The target was the CheW-like domain of chemotaxis protein CheA from Cereibacter sphaeroides.

Target sequence: VLDGMVVDVGGQTMVVPVSAIVETLRPRPADIHVLGSGDQVVAIRGSLVPIVDCGSIFGFRAPVRSYEESVLLLVETARQKLCALVVDTIHDQRQVVIKGLENGYGRIPGVAAATILGDGRIALIIAPEEAVDIGTS

Starting antibody Fv, with heavy (HC) and light (LC) chains each numbered sequentially: VH: QVQLQQWGAGLLKPSETLSLTCAVYGGSLSGYYLSWIRQPPGKGLEWIGEIDHEGSTNYNPSLKSRVTMSVDTSKNQFSLKVSSVTAADTAVYFCARQRKRSNGEVVWGKGTTVTVSS VL: QSVLTQPPSASGTPGQRVSISCSGSSSDENYALVWWYQQLPGTAPKLLIFQAFKRPSGVPDRFSGSKSGTSASLAISGLRSEDEADYYCAAIFLADFTDVFGTGTKVTVL

In silico complex, binder last:
């Protein structure tokens, strides 16, 4: 059983473990900066936090060109890395039963497992540390 | 460059067990999914299943009751067995290696024709 | 049993753009990570697109992938006679994390 935030990314229902979520944000254009490397960051309380586009790293949609209408989930990994995950829509928080495959990590980068929601939809459980590692490489 | 070489008996009678082997040259098994795909004559591709270097498998549900895959890390090889074959199992069988978490790195074997006749 | 449906054929003249769709049998079926393969007669499939949008090194940029909702497409722009082949999509079926291939599309260059 996992306590998770149900979100939508590129038409795919996903679950982000609540234990990894620090807060949710709707950024203003002034908070988004492009570094010299081309990487995008969001300014949060005086800190610059890398943006990781979940739709792009999971292959569900093309990268978002503008974040001002996006929802960001500020996540912290076990190694205390902070990243802002881009999702399209936040639905609700609920407890879900994890369905894992026997080979451990899934075939989809950044995905740990799956669950079936009460309405029969399949939701993918994000592996926050892996998603952050893929997105900040 | 990584190459996959595959071999096995190409002519079987009904009820026999199909057995194919794929060897990986110039690369490792660790960090990859190792799969088998088949293509009946004139028809499309059908995924049979996959295995990783630790022996964890995932099979096509329609074939699962007849399929066994295995890996031999000491020989850098992986294998497919399909039991109780019928004419419907006649196909070209391909092995493939796909990198975990990097879905664009995939290499295919050249295929092995398997014919099931009575 | 999961099925990814493609049109059985598509055609164009040299220089034209051809698109091939790939979709599940219903909106309830969820698939992720779309691959597109080209298969020339008598050969193993060759990867053209992975993760719905990305091209491996060495694949010409006239091949492009797109995805809208539960449907994916491969586009071949600037069609050439060498593009005459069979094309397959593939994806991961999310109910059991198995791979599913599309039904295949034969592209003819007129």
């Amino acid at each position: 059983v996992l306590d998770g935030m149900v979100v939508d990314v590129g038409g795919q229902t996903m679950v982000v473990p609540v234990s990894a979520i620090v807060e949710t944000l709707r950024p203003r254009p002034a908070d988004i900066h492009v570094l010299g490397s081309g990487d995008q960051v969001v300014a949060i309380r005086g800190s610059l936090v890398p943006i990781v586009d979940c739709g792009s790293i999971f292959g569900f949609r093309a990268p978002v060109r503008s974040y001002e209408e996006s929802v960001l989930l500020l996540v912290e990994t076990a190694r205390q890395k902070l990243c802002a995950l881009v999702v399209d829509t936040i639905h609700d928080q609920r407890q879900v039963v994890i369905k894992g495959l026997e080979n451990g990590y899934g075939r989809i980068p950044g995905v740990a497992a799956a669950t079936i929601l009460g309405d029969g939809r399949i939701a993918l459980i994000i592996a926050p540390e892996e998603a952050v590692d893929i997105g900040t490489s | 460059q990584v190459q996959l070489q595959q071999w096995g008996a190409g002519l079987l009678k009904p009820s026999e067990t199909l057995s194919l082997t794929c060897a990986v040259y110039g690369g490792s098994l660790s960090g990859y999914y190792l799969s088998w795909i088949r293509q009946p004559p004139g028809k499309g591709l059908e995924w049979i299943g996959e295995i990783d270097h630790e022996g964890s498998t995932n099979y096509n549900p329609s074939l699962k009751s007849r399929v066994t895959m295995s890996v031999d890390t000491s020989k850098n090889q992986f294998s497919l067995k399909v039991s109780s074959v019928t004419a419907a199992d006649t196909a070209v069988y391909f092995c493939a290696r796909q990198r975990k978490r990097s879905n664009g790195e995939v290499v295919w074997g050249k295929g092995t024709t398997v014919t099931v006749s009575s | 049993q999961s099925v990814l449906t493609q049109p059985p054929s598509a055609s164009g003249t040299p220089g034209q753009r051809v698109s091939i769709s790939c979709s599940g049998s219903s909106s309830d079926e969820n698939y992720a990570l779309v691959w597109w393969y080209q298969q020339l007669p008598g050969t193993a499939p060759k990867l053209l697109i992975f993760q719905a949008f990305k091209r491996p090194s060495g694949v010409p940029d006239r091949f492009s992938g797109s995805k809208s909702g539960t449907s994916a497409s491969l586009a071949i722009s600037g069609l050439r006679s060498e593009d005459e082949a069979d094309y397959y999509c593939a994806a991961i079926f999310l109910a059991d994390f198995t791979d599913v291939f599309g039904t295949g599309t034969k592209v003819t260059v007129l």

Every structure and effect described here came from computational prediction, not measurement.

## Variant 1: HC 56 and LC 92

With HC Ser56→Arg and LC Ile92→Tyr, binding was expected to be weaker than the starting design's. LC Ile92 had rested against target Arg107, while HC Ser56 had no regular partner. The variant could not be placed reliably on the target, so the cause stayed unclear.

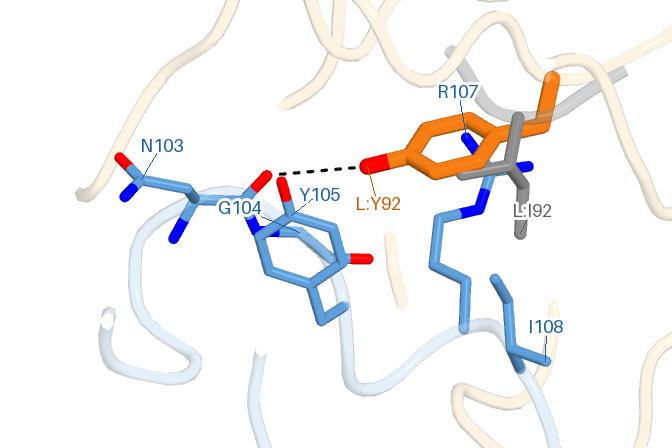
LC Ile92→Tyr near target Tyr105, Arg107 and Ile108, with the old side chain gray, the new one orange and target residues blue. Throughout, dashed lines are the polar contacts of just the one model drawn; only those that persist from model to model count as bonds in the text.

## Variant 2: HC 103 and LC 95

The HC Asn103→Ser, LC Ala95→Ile variant roughly kept its predicted affinity. HC Asn103 had touched target Pro109, and LC Ala95 had grazed target Ile122. The new contacts were too uncertain to read, and the starting design stayed.

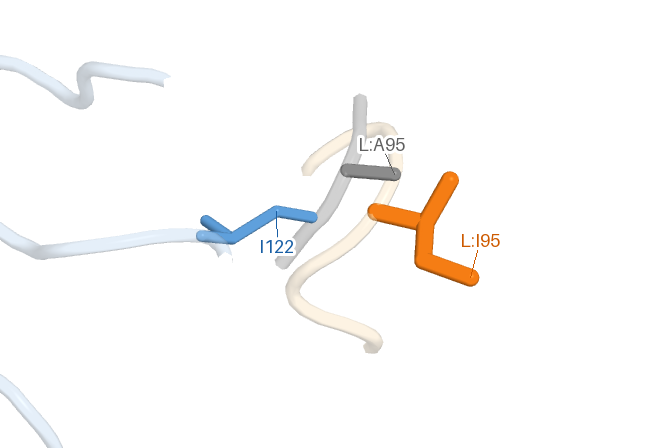
LC Ala95→Ile beside target Ile122.

## Variant 3: HC 100 and LC 30

As I read the prediction, HC Lys100→Asp with LC Asn30→Gln was a large gain for binding. The binder shifted, and HC Asp100 met target Pro109, where lysine had made no lasting contact. LC residue 30 traded a hydrogen bond to target Gln12 for one to the target's Ile122 backbone, and settled against target Arg121 and Ile122.

Glutamine's extra reach may have helped, though either change could account for the gain. This became the best design so far.

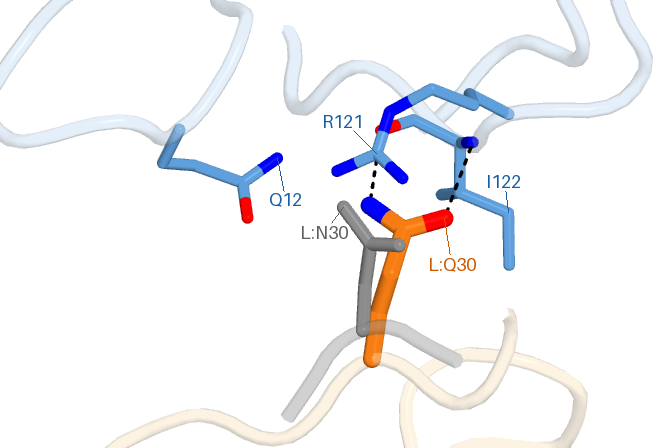
LC Asn30→Gln with target Gln12, Arg121 and Ile122.

## Variant 4: LC 30 and 92

Carrying LC Gln30→Tyr and Ile92→Asp, the binder was severely impaired in predicted binding relative to the best design so far. No trustworthy structure emerged. Losing glutamine's hold on target Ile122 could have hurt, as could putting a charge where isoleucine had touched target Arg107 and Ile108. Neither change was kept.

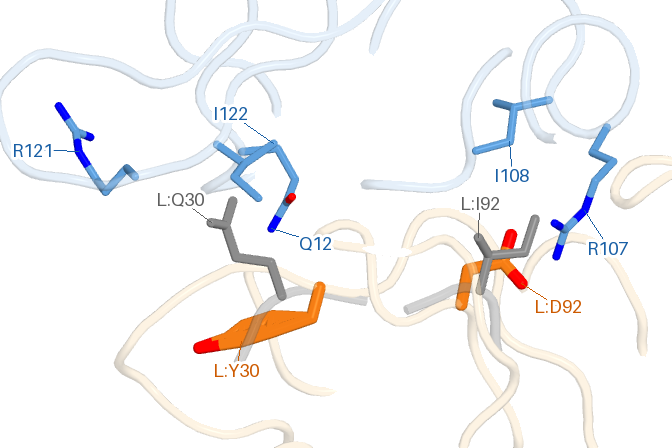
LC Gln30→Tyr and Ile92→Asp with target Arg107, Ile108, Arg121 and Ile122.

## Variant 5: LC 30 and 51

Following LC Gln30→Asn and Gln51→Leu, the modelled complex was about as stable as that of the best design so far, which stayed in place. The shorter LC Asn30 lost the backbone bond and only brushed target Ile122. LC residue 51 exchanged a hydrogen bond to the target's Ile57 backbone for contact with target Phe58 and Gly59. The binder shifted, and a loss and a gain may have cancelled.

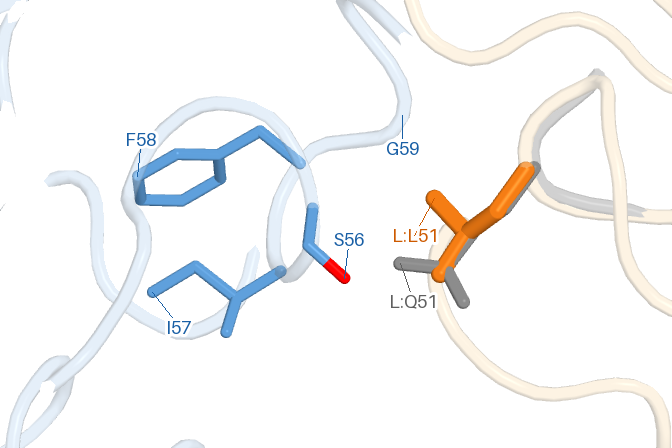
LC Gln51→Leu beside target Ile57, Phe58 and Gly59.

## Variant 6: HC 103 and LC 51

For HC Asn103→Ser with LC Gln51→Leu, expected binding was stronger than in the best design so far. Leucine again replaced the backbone bond with packing against target Phe58 and Gly59, this time with LC Gln30 present. HC residue 103 had no stable contact before or after, so hydrophobic packing is the likelier, though unproven, explanation. Both changes were carried forward.

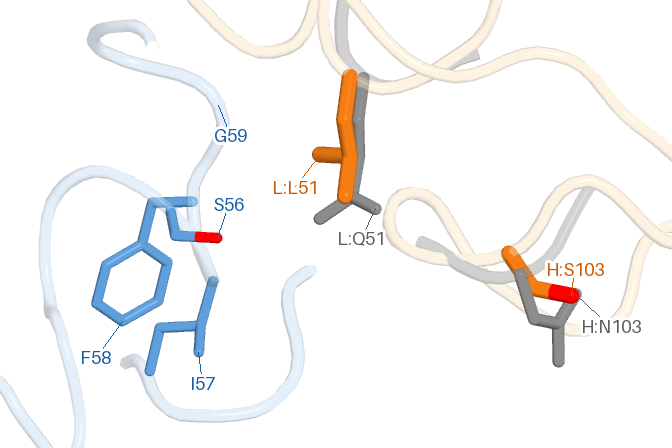
LC Gln51→Leu and HC Asn103→Ser, with target Ile57, Phe58 and Gly59.

## Variant 7: HC 102 and LC 97

The HC Ser102→Trp, LC Phe97→Gln variant lost much predicted affinity against the best design so far and was dropped. Tryptophan kept serine's contact with target Pro109 and reached further, including to target Phe58 and Ile134. But LC Phe97 had nestled among target Leu101, Ile108, Ala114 and Leu124, and glutamine left them to bond with the target backbone at Gly104 and Tyr105. The added contacts apparently could not make up for vacating that hydrophobic patch.

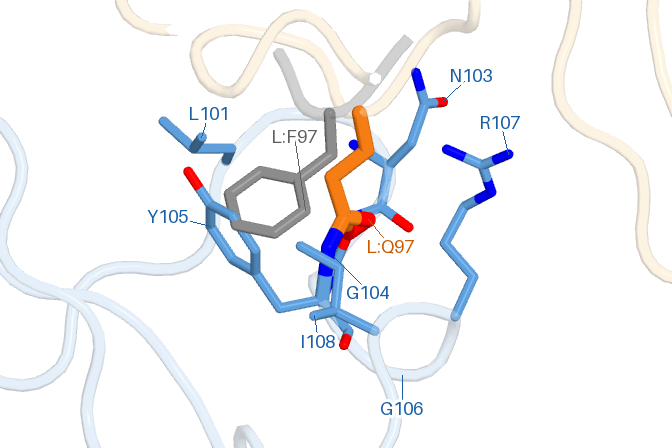
LC Phe97→Gln with target Leu101, Gly104, Tyr105 and Ile108.

## Variant 8: HC 33 and LC 51

To my eye, HC Tyr33→Leu with LC Leu51→Val was a loss for predicted binding, so the best design so far stood. HC residue 33 gave up target Arg107 and a bond to the target's Gly106 backbone, leaning on target Tyr105 instead. The smaller valine reached target Phe58 but no longer Gly59. The binder also moved, making blame hard to assign.

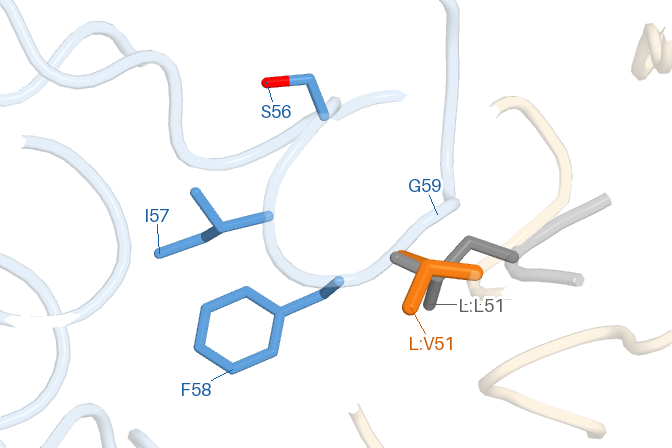
LC Leu51→Val beside target Phe58 and Gly59.

## Variant 9: LC 28 and 29

With LC Asp28→Asn and Glu29→Asp, computed binding was essentially unchanged from the best design so far. Neither original residue consistently touched the target, and of the replacements only LC Asn28 skimmed target Arg121. The pair was not adopted.

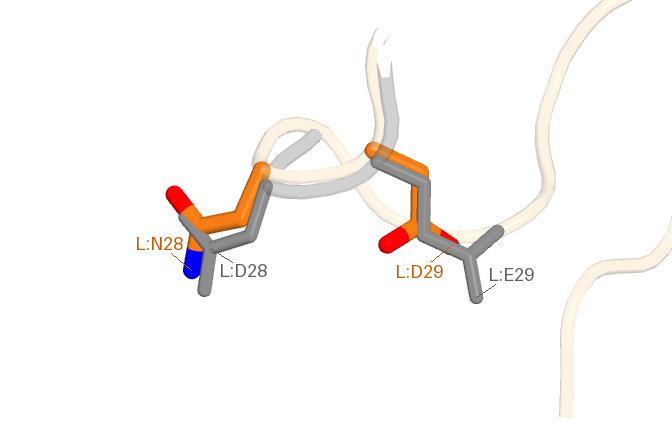
LC Asp28→Asn and Glu29→Asp, with no target residue close enough to draw.

## Variant 10: HC 50 and LC 94

After HC Glu50→Trp and LC Leu94→Gln, the complex was predicted to be far less stable than with the best design so far. HC residue 50 lost its salt bridge to target Arg107, and tryptophan made only glancing contacts as the binder shifted. LC residue 94 left target Ile122 and Leu124 to hydrogen-bond with target Tyr105, plausibly another costly trade of hydrophobic packing. Both changes were discarded.

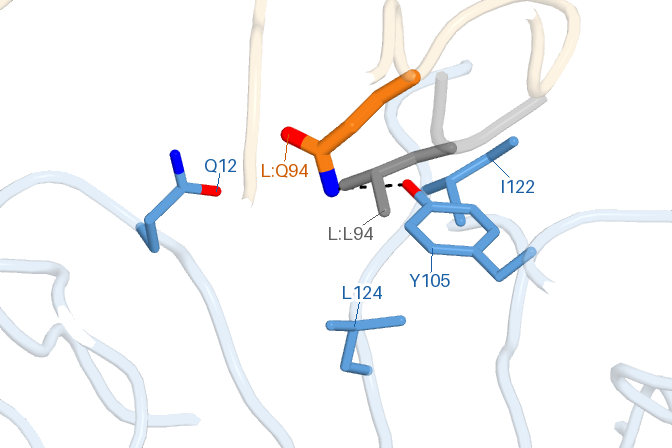
LC Leu94→Gln with target Tyr105, Ile122 and Leu124.

## Variant 11: HC 99 and LC 92

For HC Arg99→Lys with LC Ile92→Leu, binding was expected to be slightly stronger than in the best design so far. Leucine touched target Ile108 just as isoleucine had, and HC residue 99 still lacked a steady partner. Elsewhere, HC Glu50 swapped its salt bridge for a bond to the target's Gly106 backbone. That swap also occurred in variants 5 and 9, so the contacts did not clearly explain this small gain. Both changes were kept.

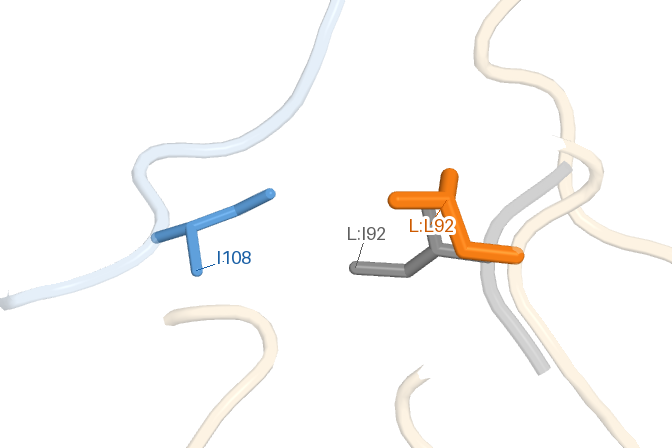
LC Ile92→Leu beside target Ile108.

## Variant 12: LC 51 and 95

The LC Leu51→Asn, Ala95→Asp variant fell far below the best design so far in predicted affinity and was set aside. Asparagine gave up leucine's contact with target Phe58 for bonds to the target backbone at Ser56 and Ile57. Aspartate, like alanine, only grazed the target, but brought a charge near target Leu101 and Ile122. Either could have been too polar for its surroundings.

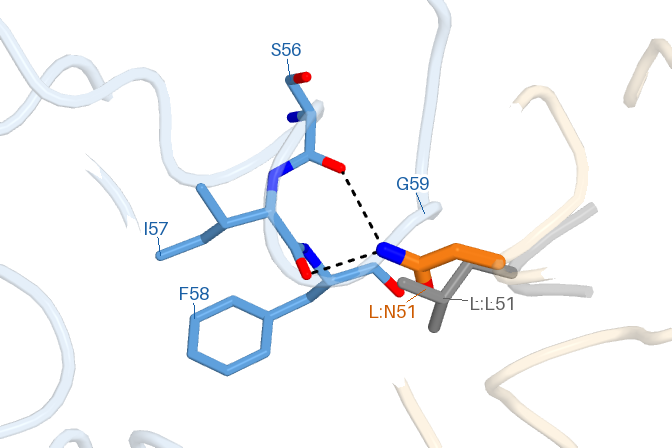
LC Leu51→Asn with target Ser56, Ile57 and Phe58.

## Variant 13: LC 30 and 33

I read LC Gln30→Glu with Leu33→Tyr as a large predicted loss for binding, leaving the best design so far in place. Glutamate bonded to target Gln12 and let go of target Arg121 and Ile122, perhaps because it lacks glutamine's hydrogen-bond donor. Tyrosine kept leucine's contact with target Ile108 and added target Phe58, though its bulk may have carried a cost too.

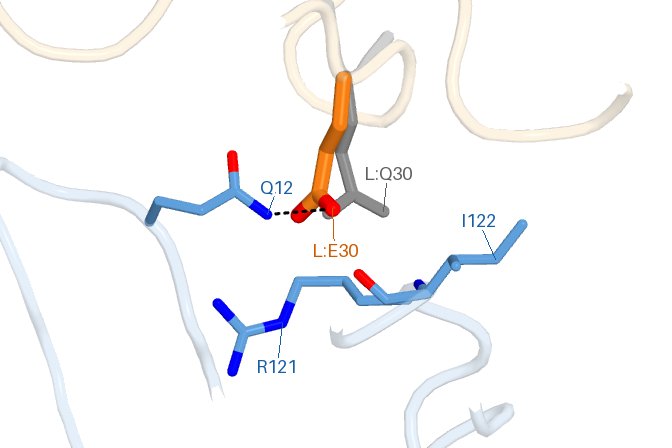
LC Gln30→Glu with target Gln12, Arg121 and Ile122.

## Variant 14: HC 33 and 50

Carrying HC Tyr33→Asn and Glu50→Tyr, the binder about matched the best design so far in modelled binding and did not replace it. HC residue 33 lost target Arg107 but bonded to the target's Gly106 backbone. HC Tyr50 bonded along the target backbone from Gly104 to Gly106, where glutamate had reached only the last. This loop seemed to accept different polar partners.

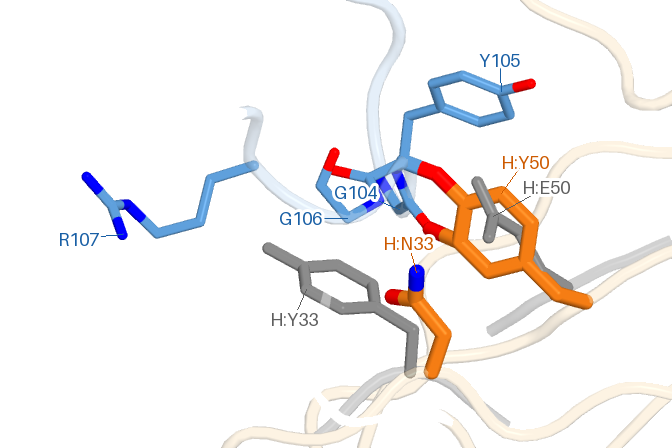
HC Glu50→Tyr and Tyr33→Asn along target Gly104 to Arg107.

## Variant 15: HC 102 and LC 51

Following HC Ser102→Lys and LC Leu51→Asn, the computed complex was much less stable than that of the best design so far, and neither change survived. Lysine added target Phe58 and Ile108 to serine's contact with target Pro109. Asparagine again left target Phe58 for backbone hydrogen bonds. Its recurrence in a large loss made LC Asn51 the main suspect, although it was never tested alone.

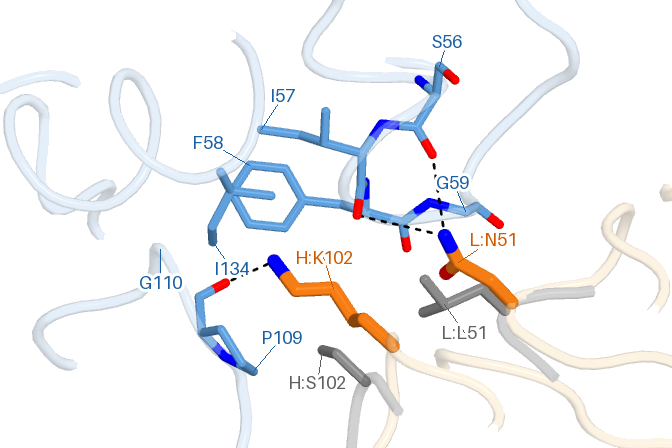
HC Ser102→Lys and LC Leu51→Asn with target Ile57, Phe58 and Pro109.

## Variant 16: LC 30 and 33

With LC Gln30→Asn and Leu33→Pro, expected binding was weaker than in the best design so far. Asparagine kept the bond to the target's Ile122 backbone but lost the packing around it. Proline lay against target Gly59 and Phe60 instead of Ile108. Either lost contact could have mattered, as could proline's constraint on the loop. The pair was dropped.

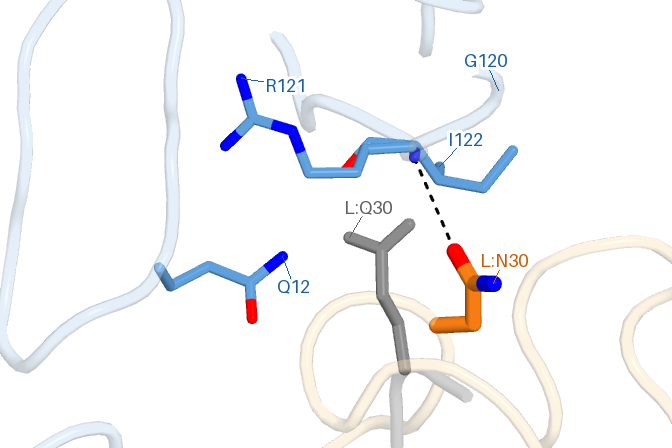
LC Gln30→Asn near target Arg121 and Ile122.

## Variant 17: LC 28 and 29

The LC Asp28→Asn, Glu29→Ile variant lost a great deal of predicted affinity relative to the best design so far and was rejected. Neither original residue had a steady target contact, and the new placement was unreliable, so contacts offered no explanation. LC Asn28 had been tolerated in variant 9, which tentatively pointed to the isoleucine.

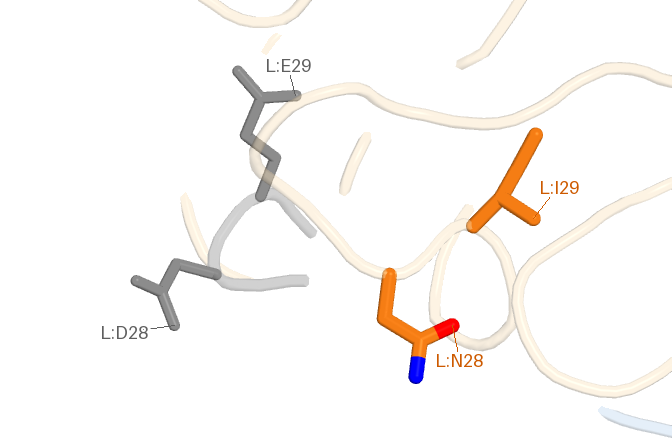
LC Asp28→Asn and Glu29→Ile, with the old binder laid onto the new pose and no target residue close enough to draw.

## What the predictions favored

The best design overall was variant 11, with far stronger predicted binding than the start. It carried HC Arg99→Lys, Lys100→Asp and Asn103→Ser, plus LC Asn30→Gln, Gln51→Leu and Ile92→Leu.

Final sequences: VH: QVQLQQWGAGLLKPSETLSLTCAVYGGSLSGYYLSWIRQPPGKGLEWIGEIDHEGSTNYNPSLKSRVTMSVDTSKNQFSLKVSSVTAADTAVYFCARQKDRSSGEVVWGKGTTVTVSS VL: QSVLTQPPSASGTPGQRVSISCSGSSSDEQYALVWWYQQLPGTAPKLLIFLAFKRPSGVPDRFSGSKSGTSASLAISGLRSEDEADYYCAALFLADFTDVFGTGTKVTVL

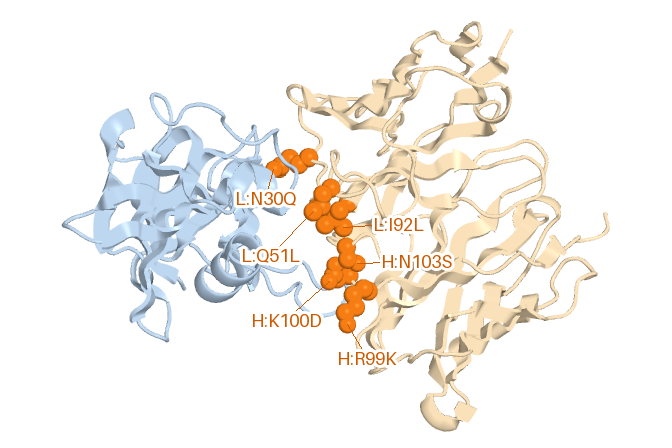
The whole final complex, with the target pale blue, the binder pale orange and side chains that differ from the start as orange spheres.

Because changes came in pairs, preferences at single positions remain inferences. The predictions favored a largely hydrophobic light-chain surface: LC Phe97 in the patch around target Leu101, Ala114 and Leu124, LC Leu33 and Leu92 against target Ile108, LC Leu94 against target Ile122, and LC Leu51 against target Phe58. At LC 30 they favored glutamine, a neutral amide long enough to both pack and bond at target Ile122.

On the heavy chain, they favored hydrogen-bonding side chains at HC 33 and 50 facing the target's Gly104 to Arg107 backbone, alongside HC Arg101, with the small HC Asp100 and Ser102 beside target Pro109. A salt bridge to target Arg107 appeared dispensable.

The predictions argued against tyrosine or glutamate at LC 30, bulky residues at HC 102 and, above all, polar replacements at LC 51, 92, 94 and 97. Variants that traded the hydrophobic packing there for new hydrogen bonds consistently fared worse.